Interviewer: The target is a PEP-CTERM protein-sorting domain-containing protein from the Terrabacteria group.

Target sequence: MMRRMITSVMVASVLATGAFASWNVTVLNSSGVLNPPSTVVSVPTIVTTSPMPQVTFLTAAATPNPILVGDGTPFTNGTFSGAYSISPASSSAGMLTGFNFVIAGVVDGSAIITWQKKVVRNSDNAILYNDSGTFAGSGFGGTDGAFNVVIPVTLSAPADDVTVYENFLLFVLPTNPVSTAGLLLVEQDWVPEPASMIALSSGLVGLMALRRRKR

Starting binder sequence: QFPYSEEAQSEVNAFHAYYGLKRLTRGNPGAKYEELESLIREAEESGASPELIRQMRKIVAAFRRRVAARQ

Structure prediction before any mutation:
């Protein structure tokens, strides 16, 4: 019954997700600091909320300087900090279950970028995702060059109201000023709740309702 | 999640072409001119600003002068 189950899934998904495209996103922080000298930068954001939230931090377009250290600049270390919340815009909003985490940048030579991301369910402060990673240039045992990665994330539990915190550290050895650590893009593309689980539940209820009706 | 996400990725792609050009010309006197021009085309195809393209062409011109001076 693969085809019929798929049909039930589509009908139930449409009914269950009618208001699912209605999310509110509030950007709480989108900034960084580059050193030396200490220079505060502002990072532009792009947000869409339909059908699912997409939150994009344009770290290459930060002002007065991009989120980049080394590469002949005076900066040898820096940070980017992003934070935003997602909440339902209607009582019929579905659940948040995961996102694709996009990171793009460059590391070259004695350069490191580390990232840290935490997702908190606001109702009970449960941590639904908490992870970190590193992009290292050849001077720290890694691979030089551009990177553009997508990390699929599944929350440990569904949520309809979350706050996302993300922090990046950029570093180049001061004695090697041609080394480069640059953060170009940080983005989260939230994915729809898996339709198959909704359809299976709705299909079972529908089948139970049909079985109760006599022939 | 429509055109602006693709625009952000296009900006990343243009920057990656620019950075690739900088790397090839900074420490590789044997870099082939056709590869440098290919990177400029990649940036153009990714919608790079006229200013970024001008910077890339300036880098190639300086590279050609340095290579010629070594002859």
């Amino acid at each position: 019954m693969m085809r019929r189950m798929i049909t039930s899934v589509m009908v139930a998904s449409v009914l269950a997700t009618g208001a699912f495209a209605s999310w509110n996103v509030t950007v709480l922080n989108s900034s960084g600091v580059l050193n030396p000298p200490s220079t505060v930068v502002s990072v532009p954001t792009i947000v869409t909320t339909s059908p699912m939230p997409q939150v994009t931090f344009l770290t290459a377009a930060a002002t007065p300087n991009p989120i980049l250290v080394g590469d002949g600049t005076p900066f040898t270390n820096g940070t980017f900090s992003g934070a935003y919340s997602i909440s339902p815009a209607s009582s019929s909003a579905g659940m948040l279950t995961g996102f694709n985490f996009v990171i793009a940048g460059v590391v070259d030579g004695s350069a490191i970028i580390t990232w840290q991301k935490k997702v908190v369910r606001n109702s009970d402060n449960a941590i639904l995702y908490n992870d970190s990673g590193t992009f290292a240039g050849s001077g720290f045992g890694g691979t030089d060059g551009a990177f553009n990665v997508v990390i699929p994330v599944t929350l440990s539990a569904p949520a309809d109201d979350v706050t996302v915190y993300e922090n990046f550290l950029l570093f180049v050895l001061p004695t090697n000023p041609v080394s480069t650590a640059g953060l170009l893009l940080v983005e989260q593309d939230w994915v729809p709740e898996p339709a198959s689980m909704i359809a299976l539940s709705s299909g079972l209820v529908g089948l139970m309702a049909l079985r109760r009706r006599k022939r | 999640q429509f055109p602006y996400s693709e625009e952000a990725q296009s900006e990343v792609n243009a920057f990656h072409a620019y950075y690739g050009l900088k790397r090839l010309t900074r420490g590789n006197p044997g870099a082939k001119y056709e590869e440098l021009e290919s990177l400029i085309r990649e940036a153009e195809e990714s919608g790079a600003s006229p200013e970024l393209i001008r910077q890339m062409r300036k880098i190639v011109a300086a590279f050609r002068r340095r290579v010629a001076a070594r002859q």

All structures and binding effects here are computational predictions, not experimental measurements.

Might the binder's A8Y variant be expected to bind the target more poorly?

Designer: Yes, poorer binding is expected. Ala8, in the binder's first helix, rests against target Leu185. With tyrosine there, the binder has no reliable placement, so I can only infer that the ring is too bulky.

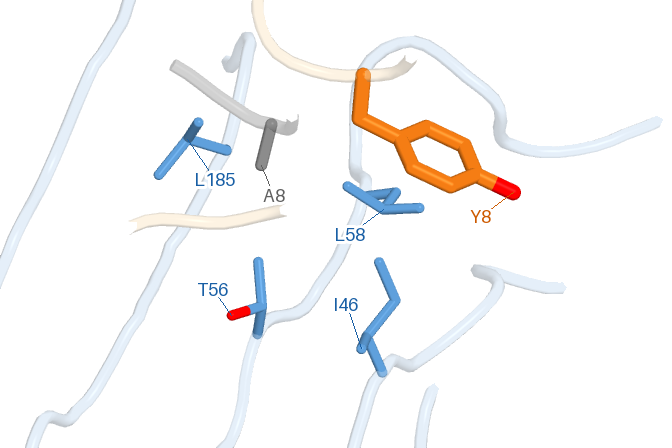
A8Y is shown with the old side chain gray, the new one orange, and target residues, including Leu58 and Leu185, blue. Throughout, dashed lines are the polar contacts of just the one model drawn; the text goes by what most predictions agree on, which may be fewer bonds.

Interviewer: Would swapping the starting design for the H16Y variant improve our hit?

Designer: No, it's a predicted setback. Binder His16 hydrogen-bonds to the backbone of target Gly105 and leans on target Ala146. The variant's pose is uncertain, but the longer tyrosine probably cannot reproduce that bond to the strand.

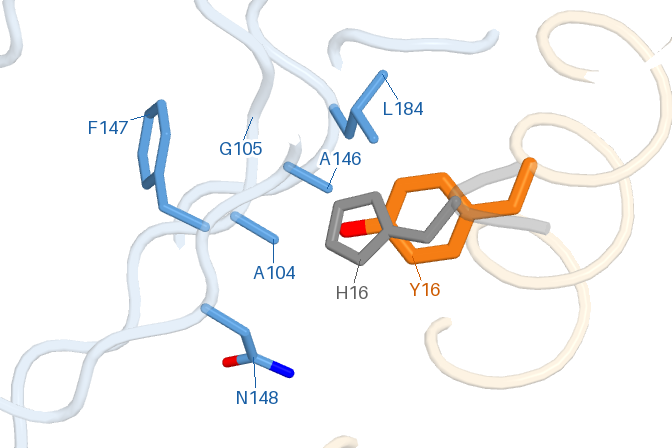
H16Y is shown with target Gly105, Ala146 and Phe147.

Interviewer: Would A8M disrupt binding?

Designer: Yes, predicted binding suffers, and no dependable pose replaces the one with alanine against target Leu185. Flexible methionine loses just as tyrosine does, which suggests there is little room here.

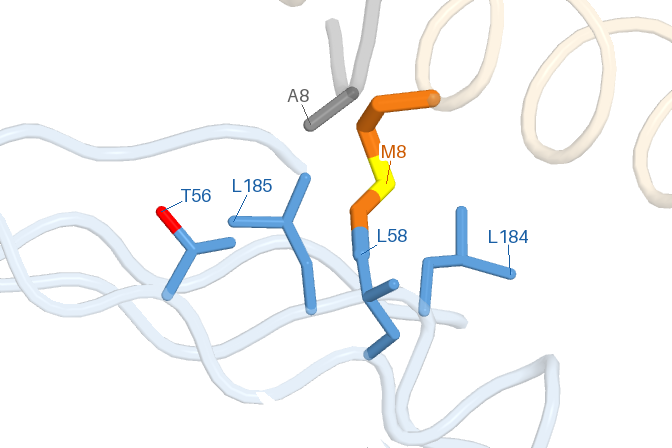
A8M appears beside target Thr56, Leu58 and Leu185.

Interviewer: Does Q1H/R23Y weaken the interaction?

Designer: Yes, the modelled interaction is far weaker. Binder Gln1 sits in a loop with no lasting target contact, while binder Arg23 forms a salt bridge with target Asp108. Losing that charge pair is a plausible cause, but the substitutions come together and the new pose is unresolved.

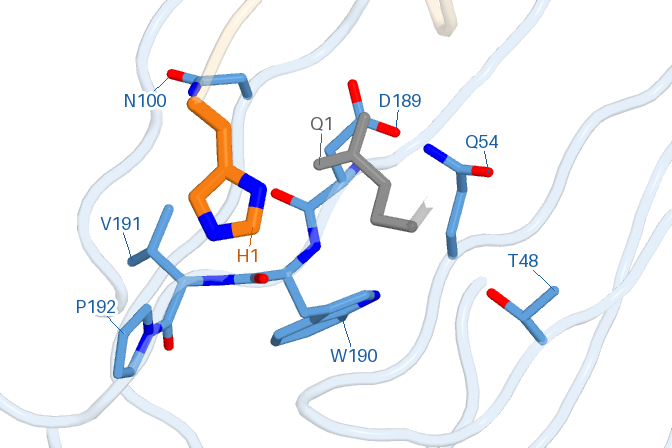
Q1H is laid onto the earlier design's pose, near target Gln54, Asp189 and Pro192.

Interviewer: Does R26F leave affinity intact?

Designer: No, predicted affinity drops sharply. Binder Arg26 pairs with the negatively charged target Asp71. The variant cannot be placed with confidence, but phenylalanine has no charge to offer that carboxylate.

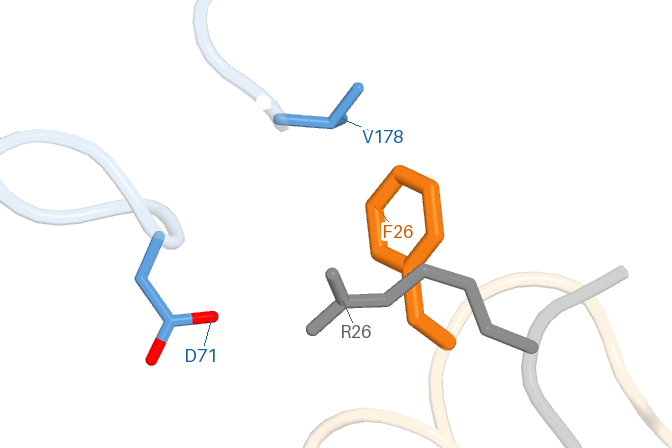
R26F is shown with target Asp71 and Val178.

Interviewer: Does Q9R impair binding?

Designer: Yes, binding is predicted to be impaired. Binder Gln9 hydrogen-bonds to target Asn148, a pairing of neutral amides. Arginine is longer and its side chain can only donate hydrogen bonds, so it may fit less well, though its contacts are uncertain.

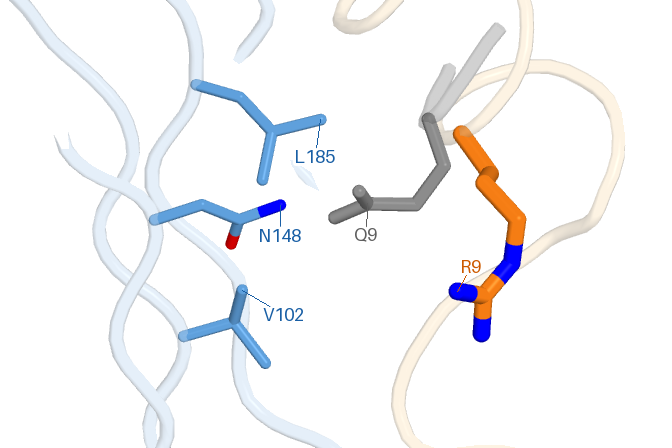
Q9R appears among target Val102, Asn148 and Leu185.

Interviewer: Might Q1M/Q9R be expected to bind more poorly than the starting design?

Designer: Yes, it should bind more poorly, and no clear pose emerges. This again removes the glutamine that bonds to target Asn148. Methionine at the binder's tip, where Gln1 has no steady partner, does not make up for it.

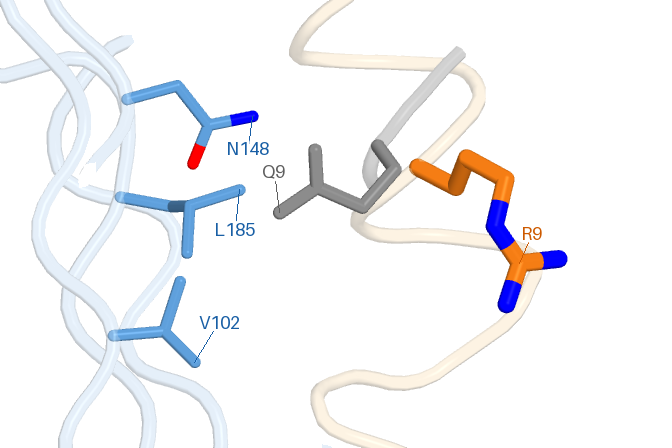
The Q9R substitution of this pair is shown with target Val102, Asn148 and Leu185.

Interviewer: Would moving to Q1L/V12W improve our hit?

Designer: No, the prediction is a setback. Binder Val12 nestles among target Ala104, Leu184 and Leu185. Tryptophan may overfill that hydrophobic patch, but its placement is unclear, and this round cannot separate it from Q1L.

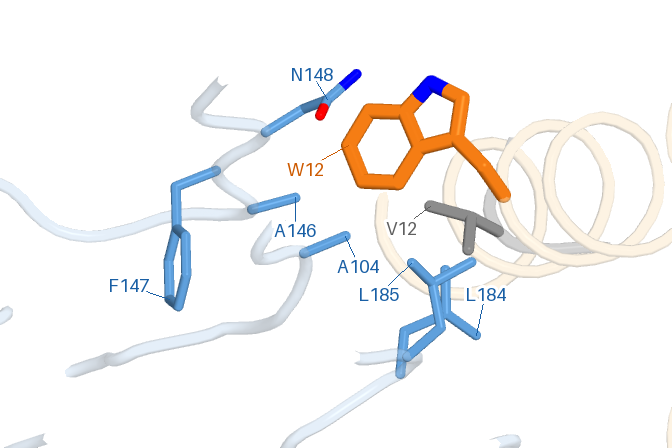
V12W is shown with target Ala104, Leu184 and Leu185.

Interviewer: Would Y19F disrupt binding?

Designer: No, it enhances predicted binding. Binder Tyr19 lies against target Val106 and Thr180. Phenylalanine keeps both and adds target Leu68, while binder His16 gains a hydrogen bond to the backbone of target Phe147. Dropping the hydroxyl may let the ring settle into largely nonpolar surroundings. This becomes the best design so far, and Y19F carries forward.

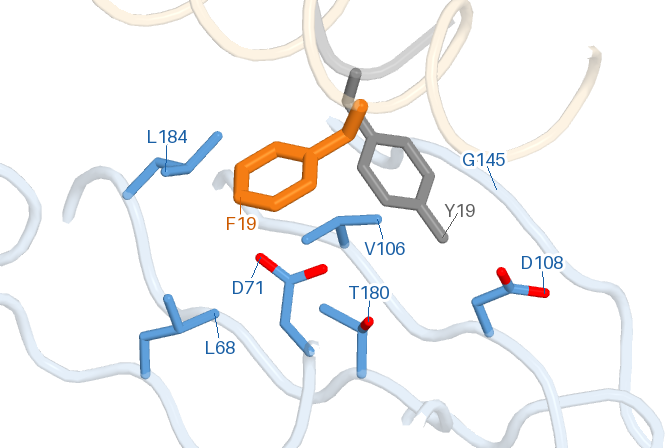
Y19F appears among target Leu68, Val106 and Thr180.

Interviewer: On that background, does H16P weaken the interaction?

Designer: Yes, the computed interaction weakens greatly, leaving no trustworthy pose. Proline cannot supply histidine's hydrogen bonds to the backbone of target Gly105 and Phe147. It also tends to break helices, so it may distort the one that carries most of the interface.

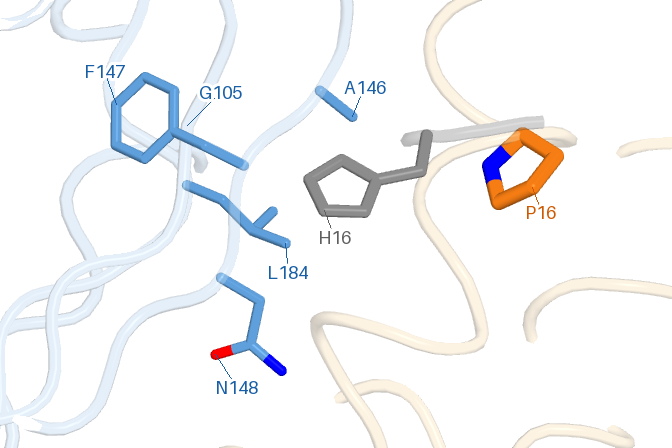
H16P is shown with target Gly105, Ala146 and Phe147.

Interviewer: Does P3R/Y4K leave affinity unchanged?

Designer: No, predicted affinity actually increases, by a large margin. In the binder's opening loop, Pro3 only grazes target Gln54 and Asp189, whereas Arg3 makes a backbone hydrogen bond to that Gln54. Binder Tyr4 packs against target Val150, while Lys4 merely brushes it and others, including target Glu187 and Asp189.

The new bond may help, as may positive charge near those acidic residues, but neither substitution can take the credit alone. Both join Y19F in the best design so far.

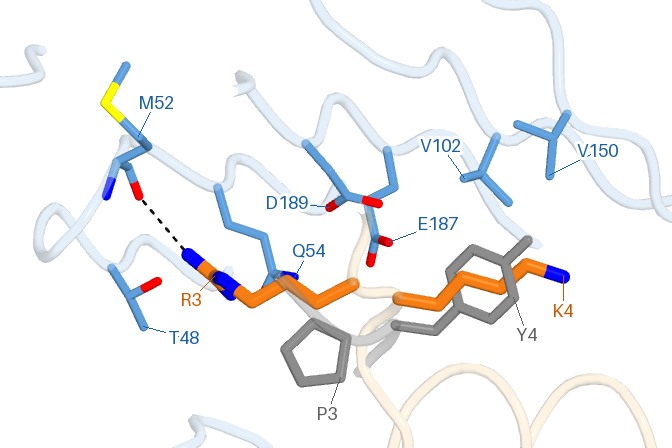
P3R/Y4K is shown with target Gln54, Val150, Glu187 and Asp189.

Interviewer: Does S5T/R26A impair binding?

Designer: Yes, predicted binding is severely impaired, and the pose becomes uncertain. Binder Ser5 makes a backbone hydrogen bond to target Glu187, and binder Arg26 bridges to target Asp71. Given R26F, I suspect the missing salt bridge, although threonine could contribute.

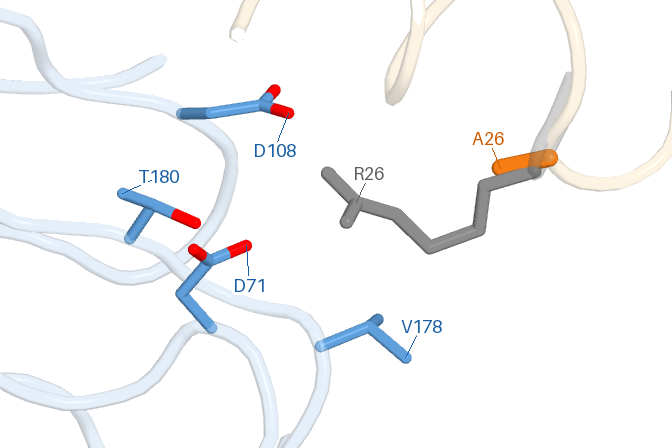
R26A appears near target Asp71 and Val178.

Interviewer: Might V12W, without Q1L, be expected to bind more poorly than the best design so far?

Designer: Yes, far poorer binding is expected. Here binder Val12 touches target Ala104 and Leu185, and the tryptophan variant finds no convincing fit. This round isolates the substitution, supporting the idea that the patch needs a compact side chain.

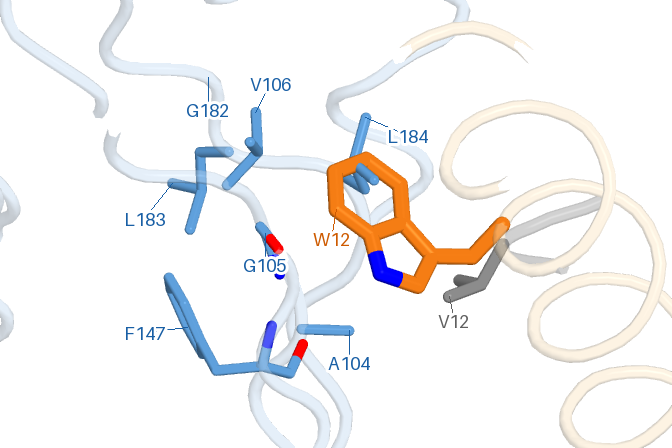
V12W is laid onto the earlier design's pose, beside target Ala104, Phe147 and Leu184.

Interviewer: Would swapping the best design so far for the F15I/K22Y variant be an improvement?

Designer: No, it's a large predicted setback. Binder Phe15 rests on target Ala60 and Leu184, and binder Lys22 forms another salt bridge with target Asp71. The pair removes both that ring and that charge. With no reliable pose, and two changes at once, I cannot divide the blame.

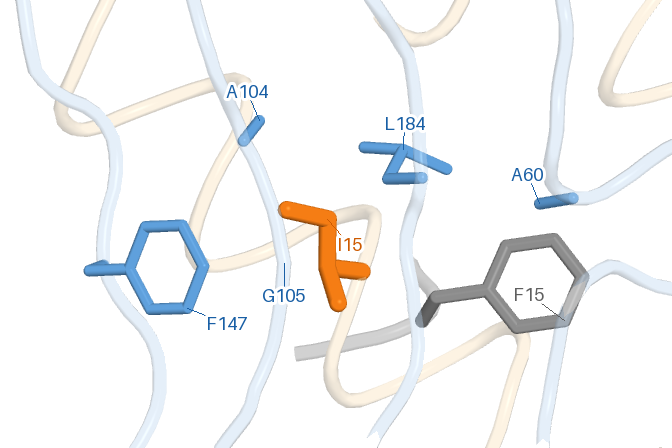
F15I is shown with target Ala60 and Leu184.

Interviewer: Would K22N disrupt binding?

Designer: Yes, modelled binding is badly disrupted. The new contacts are uncertain, but short, neutral asparagine cannot replace lysine's salt bridge to target Asp71. Binder Arg26 apparently does not suffice alone.

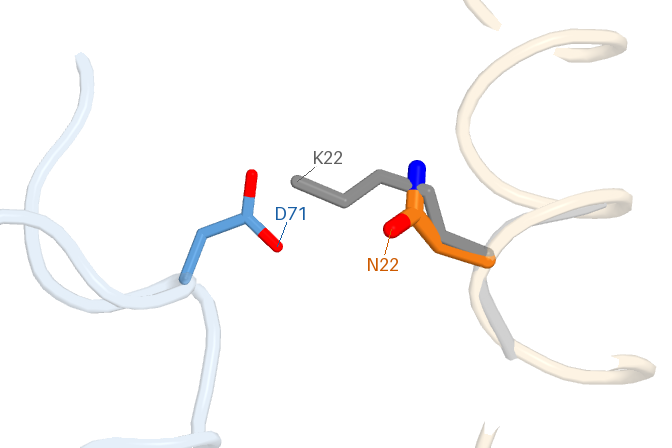
K22N is laid onto the earlier design's pose, beside target Asp71.

Interviewer: Does R26G weaken the interaction?

Designer: Yes, it should weaken it greatly. The salt bridge to target Asp71 disappears, and glycine makes no persistent target contact. Glycine may also loosen the helix, but lost charge is what this variant shares with those carrying phenylalanine or alanine here.

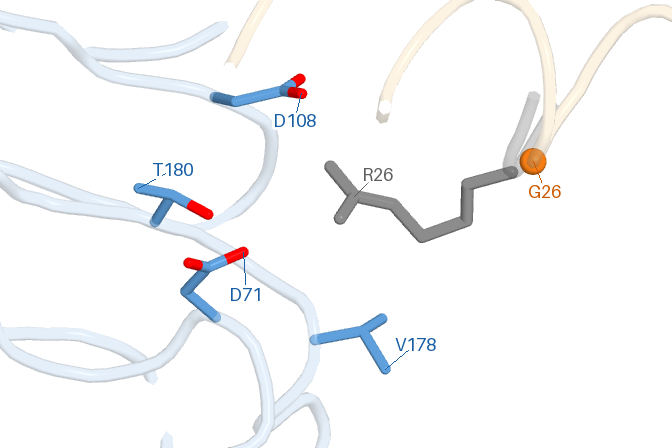
R26G appears near target Asp71 and Val178.

Interviewer: Does S5N leave affinity where it is?

Designer: No, predicted affinity rises. Binder Asn5 makes the same backbone hydrogen bond to target Glu187 as serine does, so the contacts don't explain the gain. S5N is kept in the best design so far.

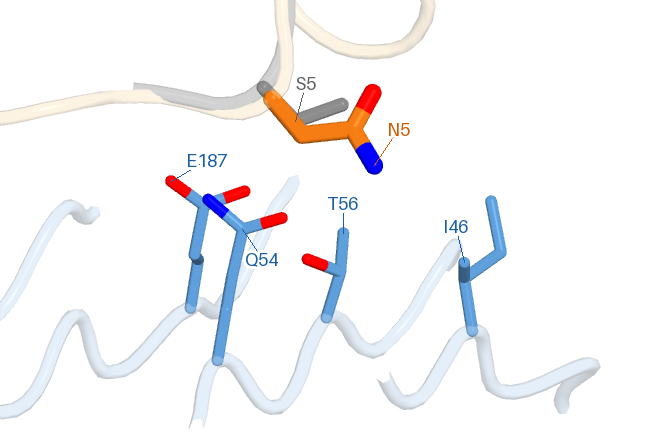
S5N is shown with target Gln54, Thr56 and Glu187.

Interviewer: Does F15Y/H16N impair binding?

Designer: Yes, computed binding is impaired. Binder Tyr15 keeps phenylalanine's contacts with target Ala60 and Leu184, and binder Val12 gains contact with that leucine. However, binder Asn16 only skims target Gly105, Ala146 and Leu184, without histidine's hydrogen bonds to the target backbone. Asparagine may be too short to reach, though a cost from F15Y cannot be excluded.

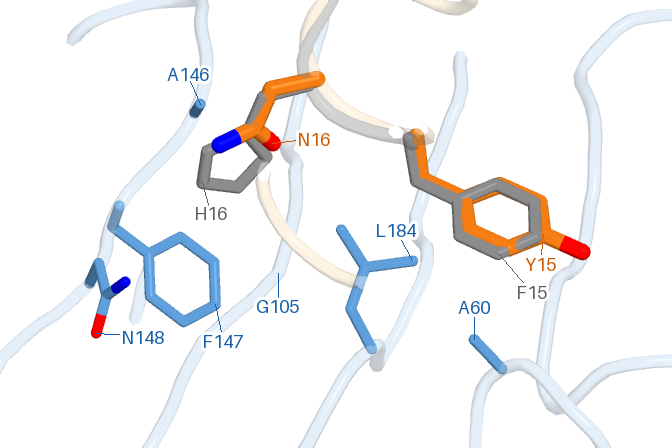
F15Y/H16N is shown with target Ala60, Gly105, Ala146 and Leu184.

Interviewer: Which design ranks highest overall?

Designer: The one carrying P3R/Y4K/S5N/Y19F. It is predicted to bind far better than the starting design, with a confidently modelled interface.

Its sequence is: QFRKNEEAQSEVNAFHAYFGLKRLTRGNPGAKYEELESLIREAEESGASPELIRQMRKIVAAFRRRVAARQ

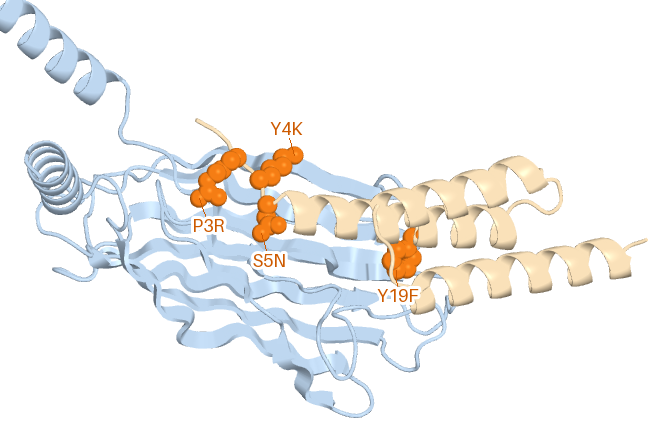
The whole final complex shows the target in pale blue and the binder in pale orange, with the P3R/Y4K/S5N/Y19F side chains as orange spheres.

Interviewer: What does this target want from a binder?

Designer: The predictions favor a helix with closely fitted hydrophobic side chains. That means small binder Ala8 against target Leu185, and compact binder Val12 against target Ala104 and Leu185. Binder Phe15 covers target Ala60 and Leu184, while binder Phe19 suits target Leu68, Val106 and Thr180 better than tyrosine does.

Among polar contacts, they favor binder Gln9 for target Asn148, binder His16 for the backbone of target Gly105 and Phe147, and the positive charges of both binder Lys22 and Arg26 for target Asp71. In the binder's opening loop, they prefer Arg3 and Lys4 taken together, plus Asn5, which bonds through the backbone to target Glu187.

They argue against bulk at binder positions 8 and 12, arginine at 9, replacing the histidine at 16, and removing the charge at either 22 or 26.